# A minibinder interface with a YCII-related domain protein

The target is a bacterial YCII-related domain-containing protein with the sequence: MPKYIYIYHGGSKPETEAEQQRVMAAWGAWMEDLGPKLADGGAPVGQSKTVTKDGVSDDGGANPISGYSMVEATDHDEAAKMAAGCPILDDGGTVEIAEILPM

The starting design is a 71-residue minibinder: SNFFDSAFFFLAIASALVKARRTGDLRELLEEFRKLPLEDAELFYRFVEKNYPDATEILRRLREILEEMRR

Here is the predicted structure of the unmutated complex.
């Protein structure tokens, strides 16, 4: 089955325990809905660096990644439909979706 | 926890919890739980207690680890 990376951008820091509990509950429920299609639950990521021919910047540009997950889906449209339930969308973030090409 | 950790601080452990509940294999969950700072581990325990009160074996194992962390 094709595999897709979900690259998260943005997302708001929960400021209170109640918000932290809401965020954890939402992510848990979404991940339960994905079930076995969740190939890798992923991880948050820290501050980015960007390397170019001209050197190293201590940032990820205009839209740095904030985390990732990986899913299996039959095609890109299904992967996008599955991502529509991601809680980050309610917290000021987005999900970038690309196929991990088989080789 | 810092800002980036707080925004997604439970991403890995949430997926491990979901996997443990689905399969009954707690190894990844317990490994991830031990990595948490105490304050985050206590928050996660309260989350599981509130949202998954019937997950009695998971709660028992997490509490044992919390007691070790508090010593």
């Amino acid at each position: 089955m094709p595999k897709y990376i979900y690259i998260y951008h943005g997302g708001s820091k929960p400021e209170t325990e109640a918000e932290q509990q809401r965020v954890m509950a939402a992510w848990g429920a979404w991940m339960e809905d994905l079930g076995p299609k969740l190939a890798d639950g992923g991880a948050p990521v820290g501050q980015s660096k960007t390397v170019t021919k001209d050197g190293v910047s201590d940032d990820g540009g205009a839209n740095p990644i904030s985390g990732y997950s990986m899913v299996e889906a039959t095609d890109h449209d299904e992967a996008a439909k599955m991502a529509a339930g991601c809680p980050i969308l309610d917290d000021g973030g987005t999900v970038e979706i690309a196929e991990i090409l088989p080789m | 926890s810092n800002f980036f950790d707080s925004a997604f601080f439970f991403l890995a452990i949430a997926s491990a919890l979901v996997k443990a509940r689905r399969t009954g294999d707690l190894r990844e969950l317990l490994e991830e739980f031990r990595k948490l700072p105490l304050e985050d581990a206590e928050l996660f325990y309260r989350f599981v207690e509130k949202n998954y009160p019937d997950a009695t074996e998971i709660l028992r194992r997490l509490r044992e680890i919390l007691e070790e962390m508090r010593r």

The site centres on a target helix bearing hydrophobic Met24, Trp27 and Met31, flanked by Glu17 and Glu32. Beside it lie the target's strand residues Tyr8 and Ser66 and two of its loops, Gly10 to Pro14 and Gly41 to Val45. The binder covers this surface with its N-terminal loop and helices 1 and 3.

All structures and effects described here come from computation, not experiment. Each variant is made from and compared with the reference, the best design so far, which is initially the starting design.

## The central patch and its acidic flanks

With methionine in place of Leu11 and glutamate in place of Arg46, the first variant scores below the reference. The methionine keeps leucine's contacts with target Tyr8, Trp27, Met31, Gly42 and Ala43 but loses Pro44. Binder Arg46 forms a salt bridge with target Glu17, whereas glutamate brings two negative charges together. Repulsion is a likely cost, though it cannot be separated from the change in packing.

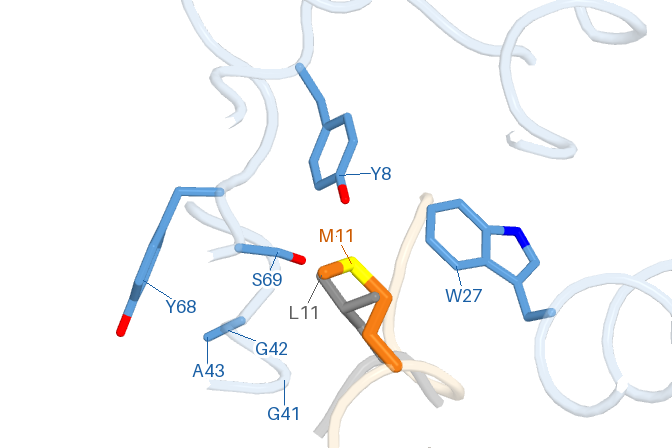
Methionine in place of Leu11 near target Tyr8, Trp27 and Ala43, with the old side chain gray, the new one orange and target residues blue. In every panel, a dashed line is a polar contact in that particular model; the discussion ignores those that don't recur across predictions.

Methionine in place of Phe8, serine in place of Phe9 and arginine in place of Val18 together score below the reference. Binder Met8 keeps the ring's partners, and Ser9 only grazes target Pro44. Whereas the valine rests against target Gly28, Met31 and Glu32, arginine reaches Leu38 and hydrogen-bonds to the backbone of Met31 and Gly35. These bonds may not repay the cost of confining a long, charged side chain where a compact one fits.

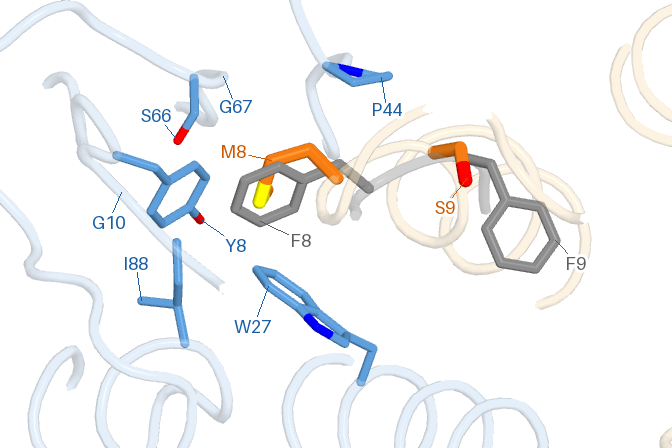
Methionine in place of Phe8 and serine in place of Phe9, with target Tyr8, Trp27, Pro44 and Ser66.

Proline in place of Leu26, combined with glutamate in place of Arg46, also scores below the reference. Binder position 26 makes no lasting target contact in either form, although proline could strain helix 2. The salt bridge to target Glu17 again becomes a pairing of like charges, and helix 3 appears to loosen: binder Leu43 loses target Met24, and binder Phe47 loses target Gln21.

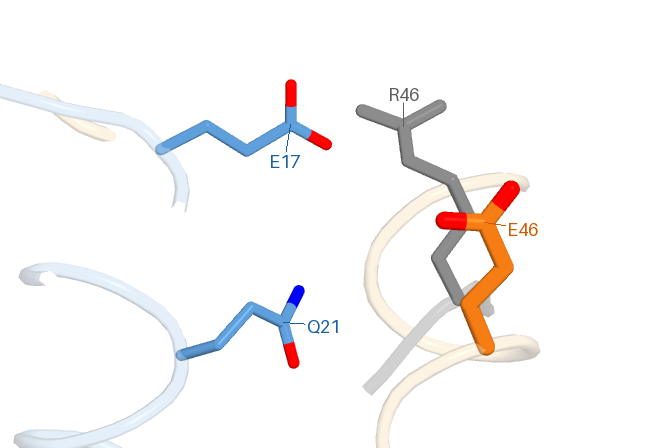
Glutamate in place of Arg46, beside target Glu17 and Gln21.

A variant with lysine in place of Phe3, isoleucine in place of Ser6 and methionine in place of Leu11 scores below the reference. Neither new loop residue settles on the target. The methionine retains target Tyr8, Trp27 and Ala43 but gives up Met31, Gly42 and Pro44, while binder Phe8 loses target Trp27. An unbranched, flexible side chain may fill this space less well than leucine.

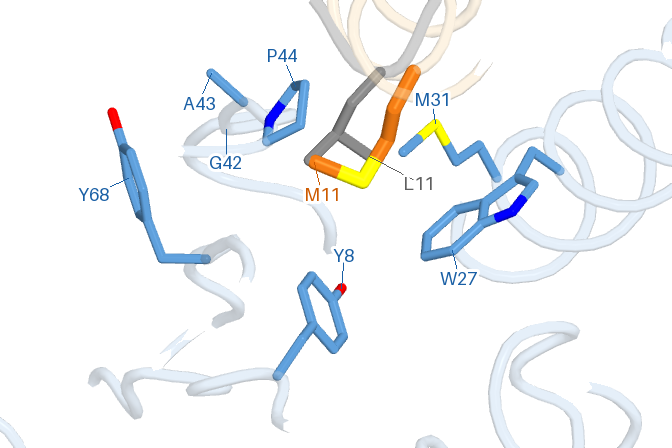
Methionine in place of Leu11, among target Tyr8, Trp27, Met31 and Pro44.

Lysine in place of Ser6, asparagine in place of Phe9 and leucine in place of Arg22 give a design that scores below the reference. The lysine brushes target Gln20, the asparagine stays clear, and the leucine trades arginine's packing against target Pro36 for a faint contact with Gly35. The binder's N-terminus finds new partners, but its Phe8 leaves target Tyr8, Trp27 and Ser66, suggesting an unhelpful rearrangement of the loop.

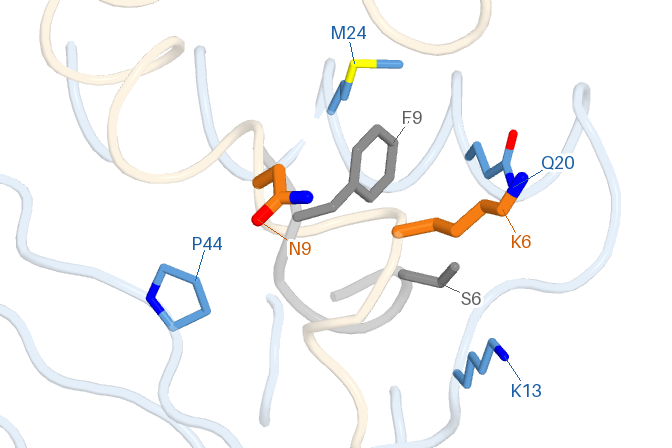
Lysine in place of Ser6 and asparagine in place of Phe9, with target Lys13, Gln20, Met24 and Pro44.

With glutamate in place of Arg46 and tyrosine in place of Phe47, the design scores far below the reference. The glutamate once more faces target Glu17. The tyrosine keeps target Met24 and Ala25 but loses Gln21, and binder Leu43 parts from target Met24. Both losses also accompany the earlier proline and glutamate variant, so the added hydroxyl need not be their cause, and they do not explain the larger drop.

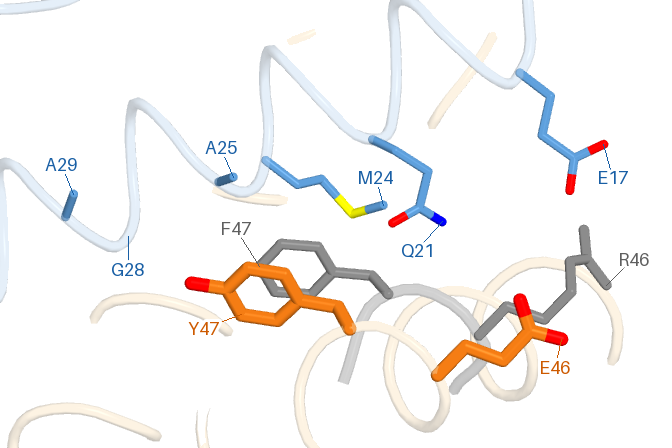
Tyrosine in place of Phe47 and glutamate in place of Arg46, along target Glu17, Gln21, Met24 and Ala25.

Pairing methionine in place of Leu11 with phenylalanine in place of Arg22 likewise scores far below the reference. The methionine again loses target Pro44. The phenylalanine finds no stable partner, so arginine's contact with target Pro36 disappears and a hydrophobic ring is presumably left exposed. These modest changes do not fully account for so large an effect.

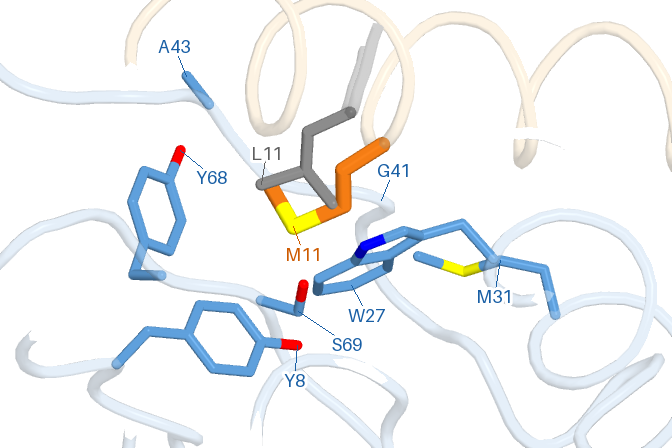
Methionine in place of Leu11, with target Tyr8, Trp27, Met31 and Ala43.

Tyrosine in place of Phe3, serine in place of Leu43 and arginine in place of Tyr52 score far below the reference. Binder position 3 remains free of the target. The serine keeps the backbone hydrogen bond to target Gln21 and adds another, but forfeits leucine's packing against target Glu17, Gln20 and Met24. The arginine gains a salt bridge with target Glu32. The new polar interactions apparently cannot replace the lost nonpolar cover.

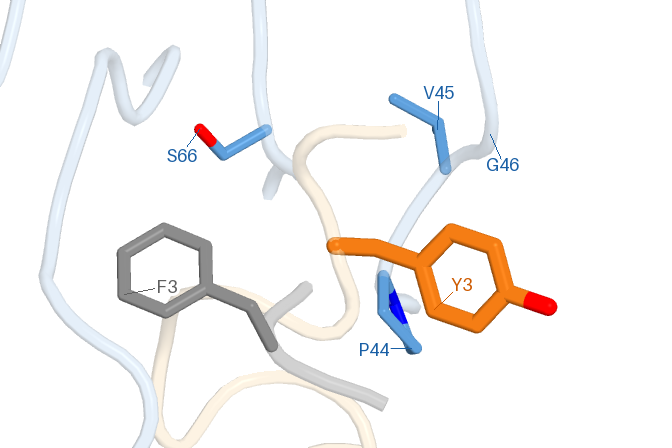
Tyrosine in place of Phe3, with target Pro44, Val45 and Ser66 and the old binder overlaid on the new pose.

The variant carrying serine in place of Leu11, glutamine in place of Leu43 and asparagine in place of Phe47 scores far below the reference. It cannot be placed reliably on the target, so its contacts are unknown. The original side chains cover target Met24, Trp27 and Met31, and making them all polar probably removes much of the hydrophobic drive for association. The starting design remains the reference.

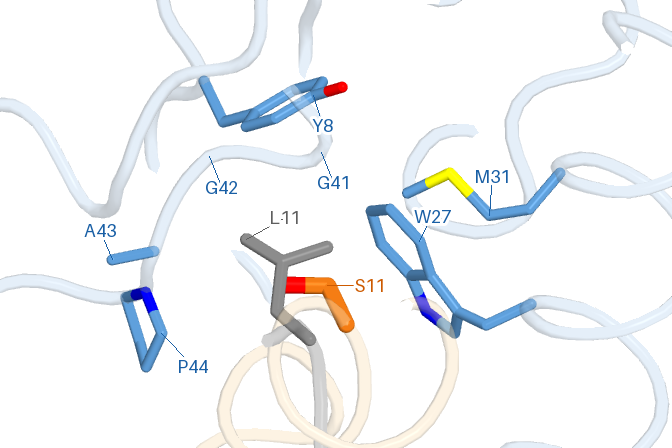
Serine in place of Leu11, shown with target Tyr8, Trp27, Met31 and Gly41 to Pro44.

## Helix 1 and the surface around target Met24 and Trp27

With proline in place of Ala12 and isoleucine in place of Ala14, the design scores above the reference. The alanines only skim target Gly42 and Met31, respectively. Proline now lies against target Ala43 and Pro44, and isoleucine reaches target Met24 and Trp27. Each plausibly fills space that a methyl group leaves empty, although their shares of the gain are unknown. Both mutations are carried forward in the new reference.

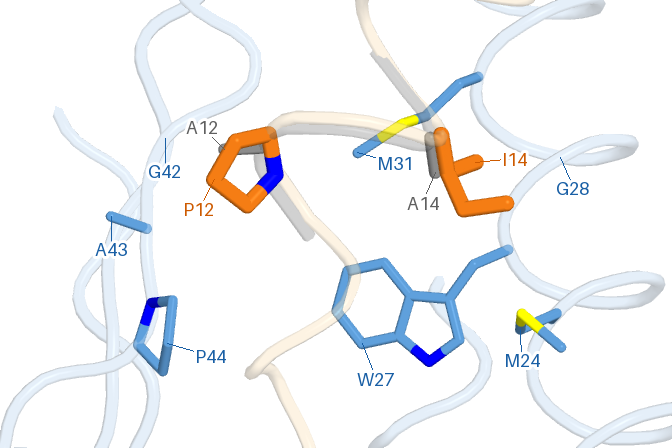
Isoleucine in place of Ala14 and proline in place of Ala12, with target Met24, Trp27, Ala43 and Pro44.

Isoleucine in place of Phe9 and serine in place of Phe10 score below this reference. Binder position 9 is marginal before and after, but Phe10 covers target Val23, Met24 and Trp27, and serine holds none of them. The binder shifts, and its Phe8 loses target Tyr8 and Trp27. The ring at position 10 may therefore help to seat the surrounding segment.

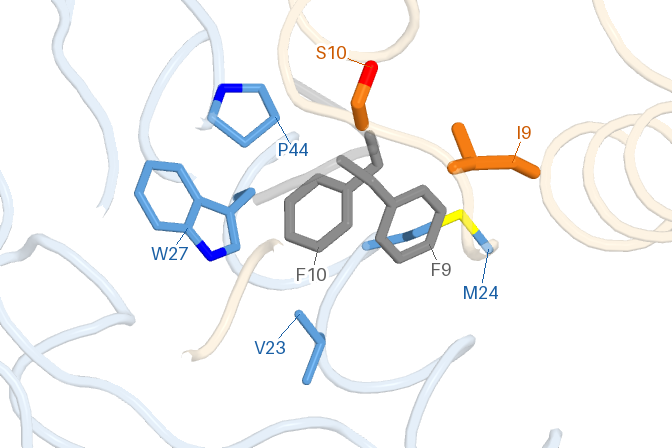
Serine in place of Phe10 and isoleucine in place of Phe9, with target Val23, Met24, Trp27 and Pro44.

Leucine in place of Ala7, leucine in place of Ile14 and histidine in place of Tyr52 leave the design about level with the reference, which is retained. Binder Leu7 firms up a slight contact with target Gly11, while the histidine, like the tyrosine, stays peripheral. Binder Leu14 keeps target Met24 and Trp27 and gains Gly28, which binder Val18 loses. Either branched side chain seems able to serve at position 14.

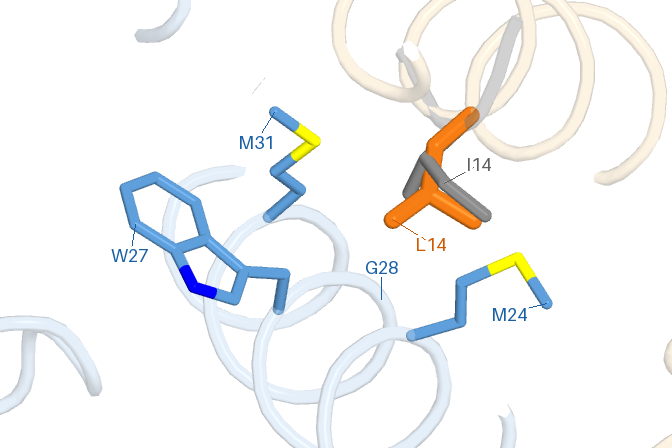
Leucine in place of Ile14, beside target Met24, Trp27, Gly28 and Met31.

A variant with tyrosine in place of Phe10, alanine in place of Pro12 and tyrosine in place of Phe47 scores below the reference. Binder Tyr10 holds target Met24 but loses Val23 and Trp27, and the alanine surrenders proline's contacts with target Ala43 and Pro44. Binder Tyr47 keeps its packing and adds a hydrogen bond to the backbone of target Met24. The thinner packing along helix 1 probably outweighs that addition.

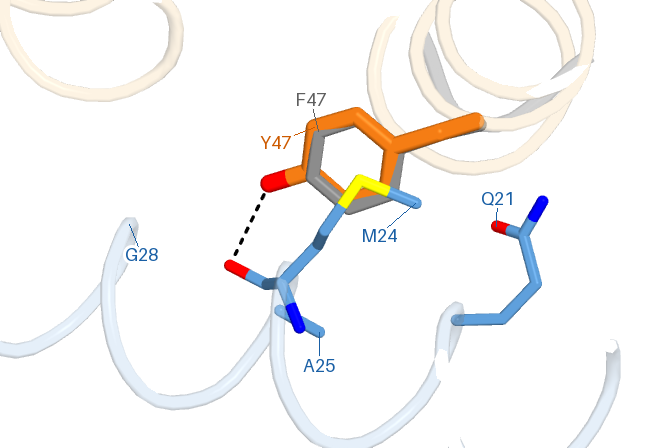
Tyrosine in place of Phe47, near target Gln21, Met24, Ala25 and Gly28.

## The N-terminal loop and the neighbouring helices

Tyrosine in place of Phe8 with isoleucine in place of Leu11 scores about the same as the reference and is not adopted. The phenylalanine contacts target Tyr8, Trp27, Pro44, Ser66 and Ile88, whereas its replacement merely brushes Pro44. The isoleucine keeps target Trp27 and Ala43 and loses Gly42. The contacts do not explain the unchanged result, which suggests that the binder's ring at position 8 matters less than its many neighbours imply.

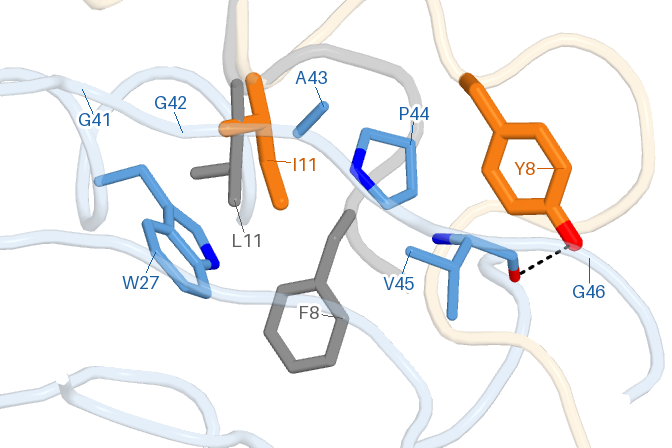
Tyrosine in place of Phe8 and isoleucine in place of Leu11, with target Trp27, Ala43 and Pro44 and the old binder overlaid on the new pose.

Methionine in place of Phe4, leucine in place of Arg22 and tyrosine in place of Phe47 score roughly on a par with the reference, which again stands. The methionine extends the existing contact with target Gln20 to Thr16 and Glu17. The leucine meets target Gly35 and Pro36 as arginine does, so charge seems unnecessary there. The tyrosine keeps target Met24 and Ala25 but loses Gln21. Small gains and losses may cancel.

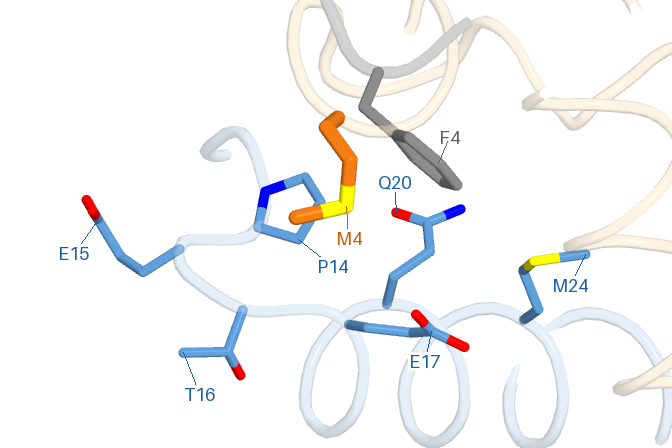
Methionine in place of Phe4, with target Thr16, Glu17 and Gln20.

With asparagine in place of Asp5, proline in place of Ala7 and valine in place of Phe8, the variant scores above the reference. Two glancing contacts become definite: binder Asn5 makes a backbone hydrogen bond to target Lys13, and binder Pro7 lies along target Gly11, Ser12 and Lys13. The valine keeps target Trp27, Pro44 and Ser66 while releasing Tyr8 and Ile88. Proline may stiffen the binder's loop in a shape that matches the target's, but no single mutation can take the credit. All three pass into the new reference.

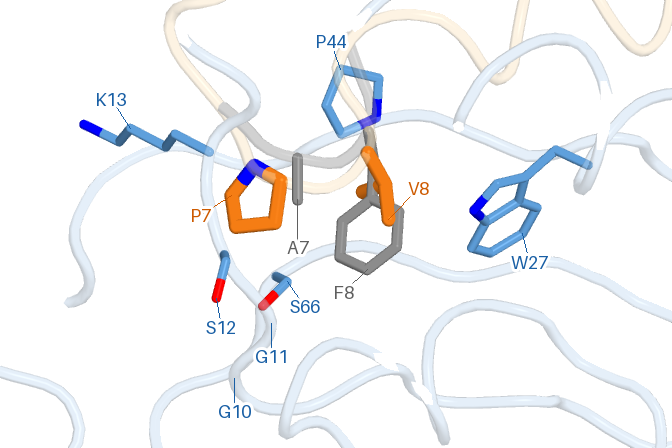
Valine in place of Phe8 and proline in place of Ala7, with target Gly11 to Lys13, Trp27, Pro44 and Ser66.

Aspartate in place of Asn5 and methionine in place of Leu43 score about level with that reference, and neither is kept. The backbone hydrogen bond to target Lys13 disappears, as does binder Pro7's contact with that residue. The methionine keeps target Glu17 and gains Met24, but lacks the backbone hydrogen bond to Gln21. Either the changes offset each other or the asparagine contributes little.

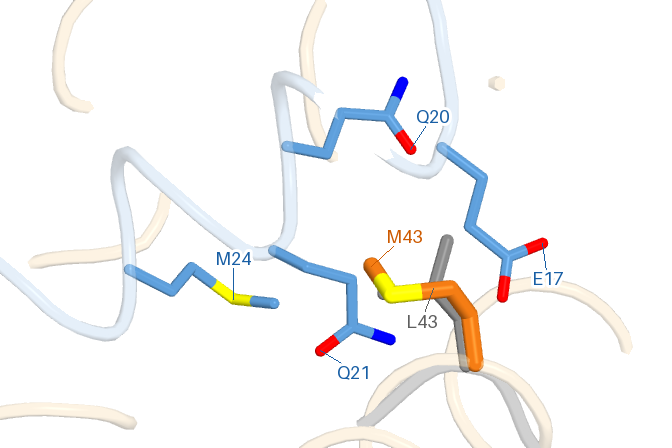
Methionine in place of Leu43, beside target Glu17, Gln20, Gln21 and Met24.

## The interface as a whole

The best design carries Asn5, Pro7, Val8, Pro12 and Ile14. It scores far above the starting design, and its interface is predicted with confidence. Its sequence is: SNFFNSPVFFLPIISALVKARRTGDLRELLEEFRKLPLEDAELFYRFVEKNYPDATEILRRLREILEEMRR

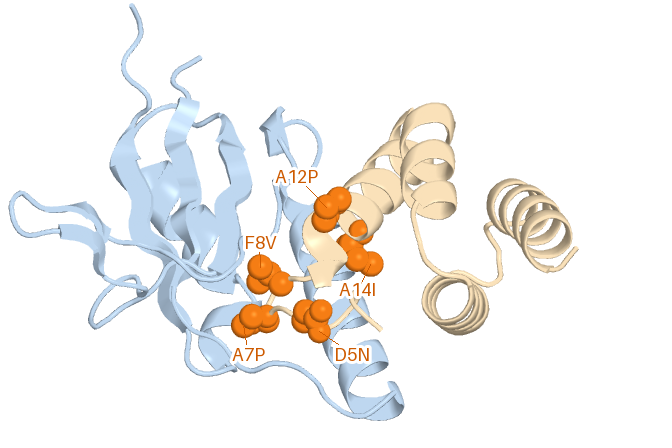
The final complex, with the target pale blue, the binder pale orange and side chains that differ from the start as orange spheres.

The predictions favor a continuous nonpolar face over target Met24, Trp27 and the Gly41 to Pro44 loop, although every variant combines mutations and so each positional preference is an inference. On the binder, this means phenylalanine at position 10, leucine or isoleucine at 11 and 14, proline at 12 and a compact valine at 18. In the N-terminal loop, they favor proline at 7 against target Gly11 to Lys13, together with valine at 8, where a ring is not required. On helix 3, they favor leucine or methionine at 43, an aromatic ring at 47, and arginine at 46 opposite target Glu17. Binder Arg21 pairs with target Glu32 on the other flank, though no variant tests it.

The same predictions argue against glutamate at binder position 46, methionine at 11, arginine at 18 and phenylalanine at 22, and against small or amide-bearing polar side chains at 10, 11, 43 and 47. Added hydrogen bonds and salt bridges do not rescue the variants that give up this hydrophobic packing, so predicted binding is best served by preserving it and filling the gaps beside it.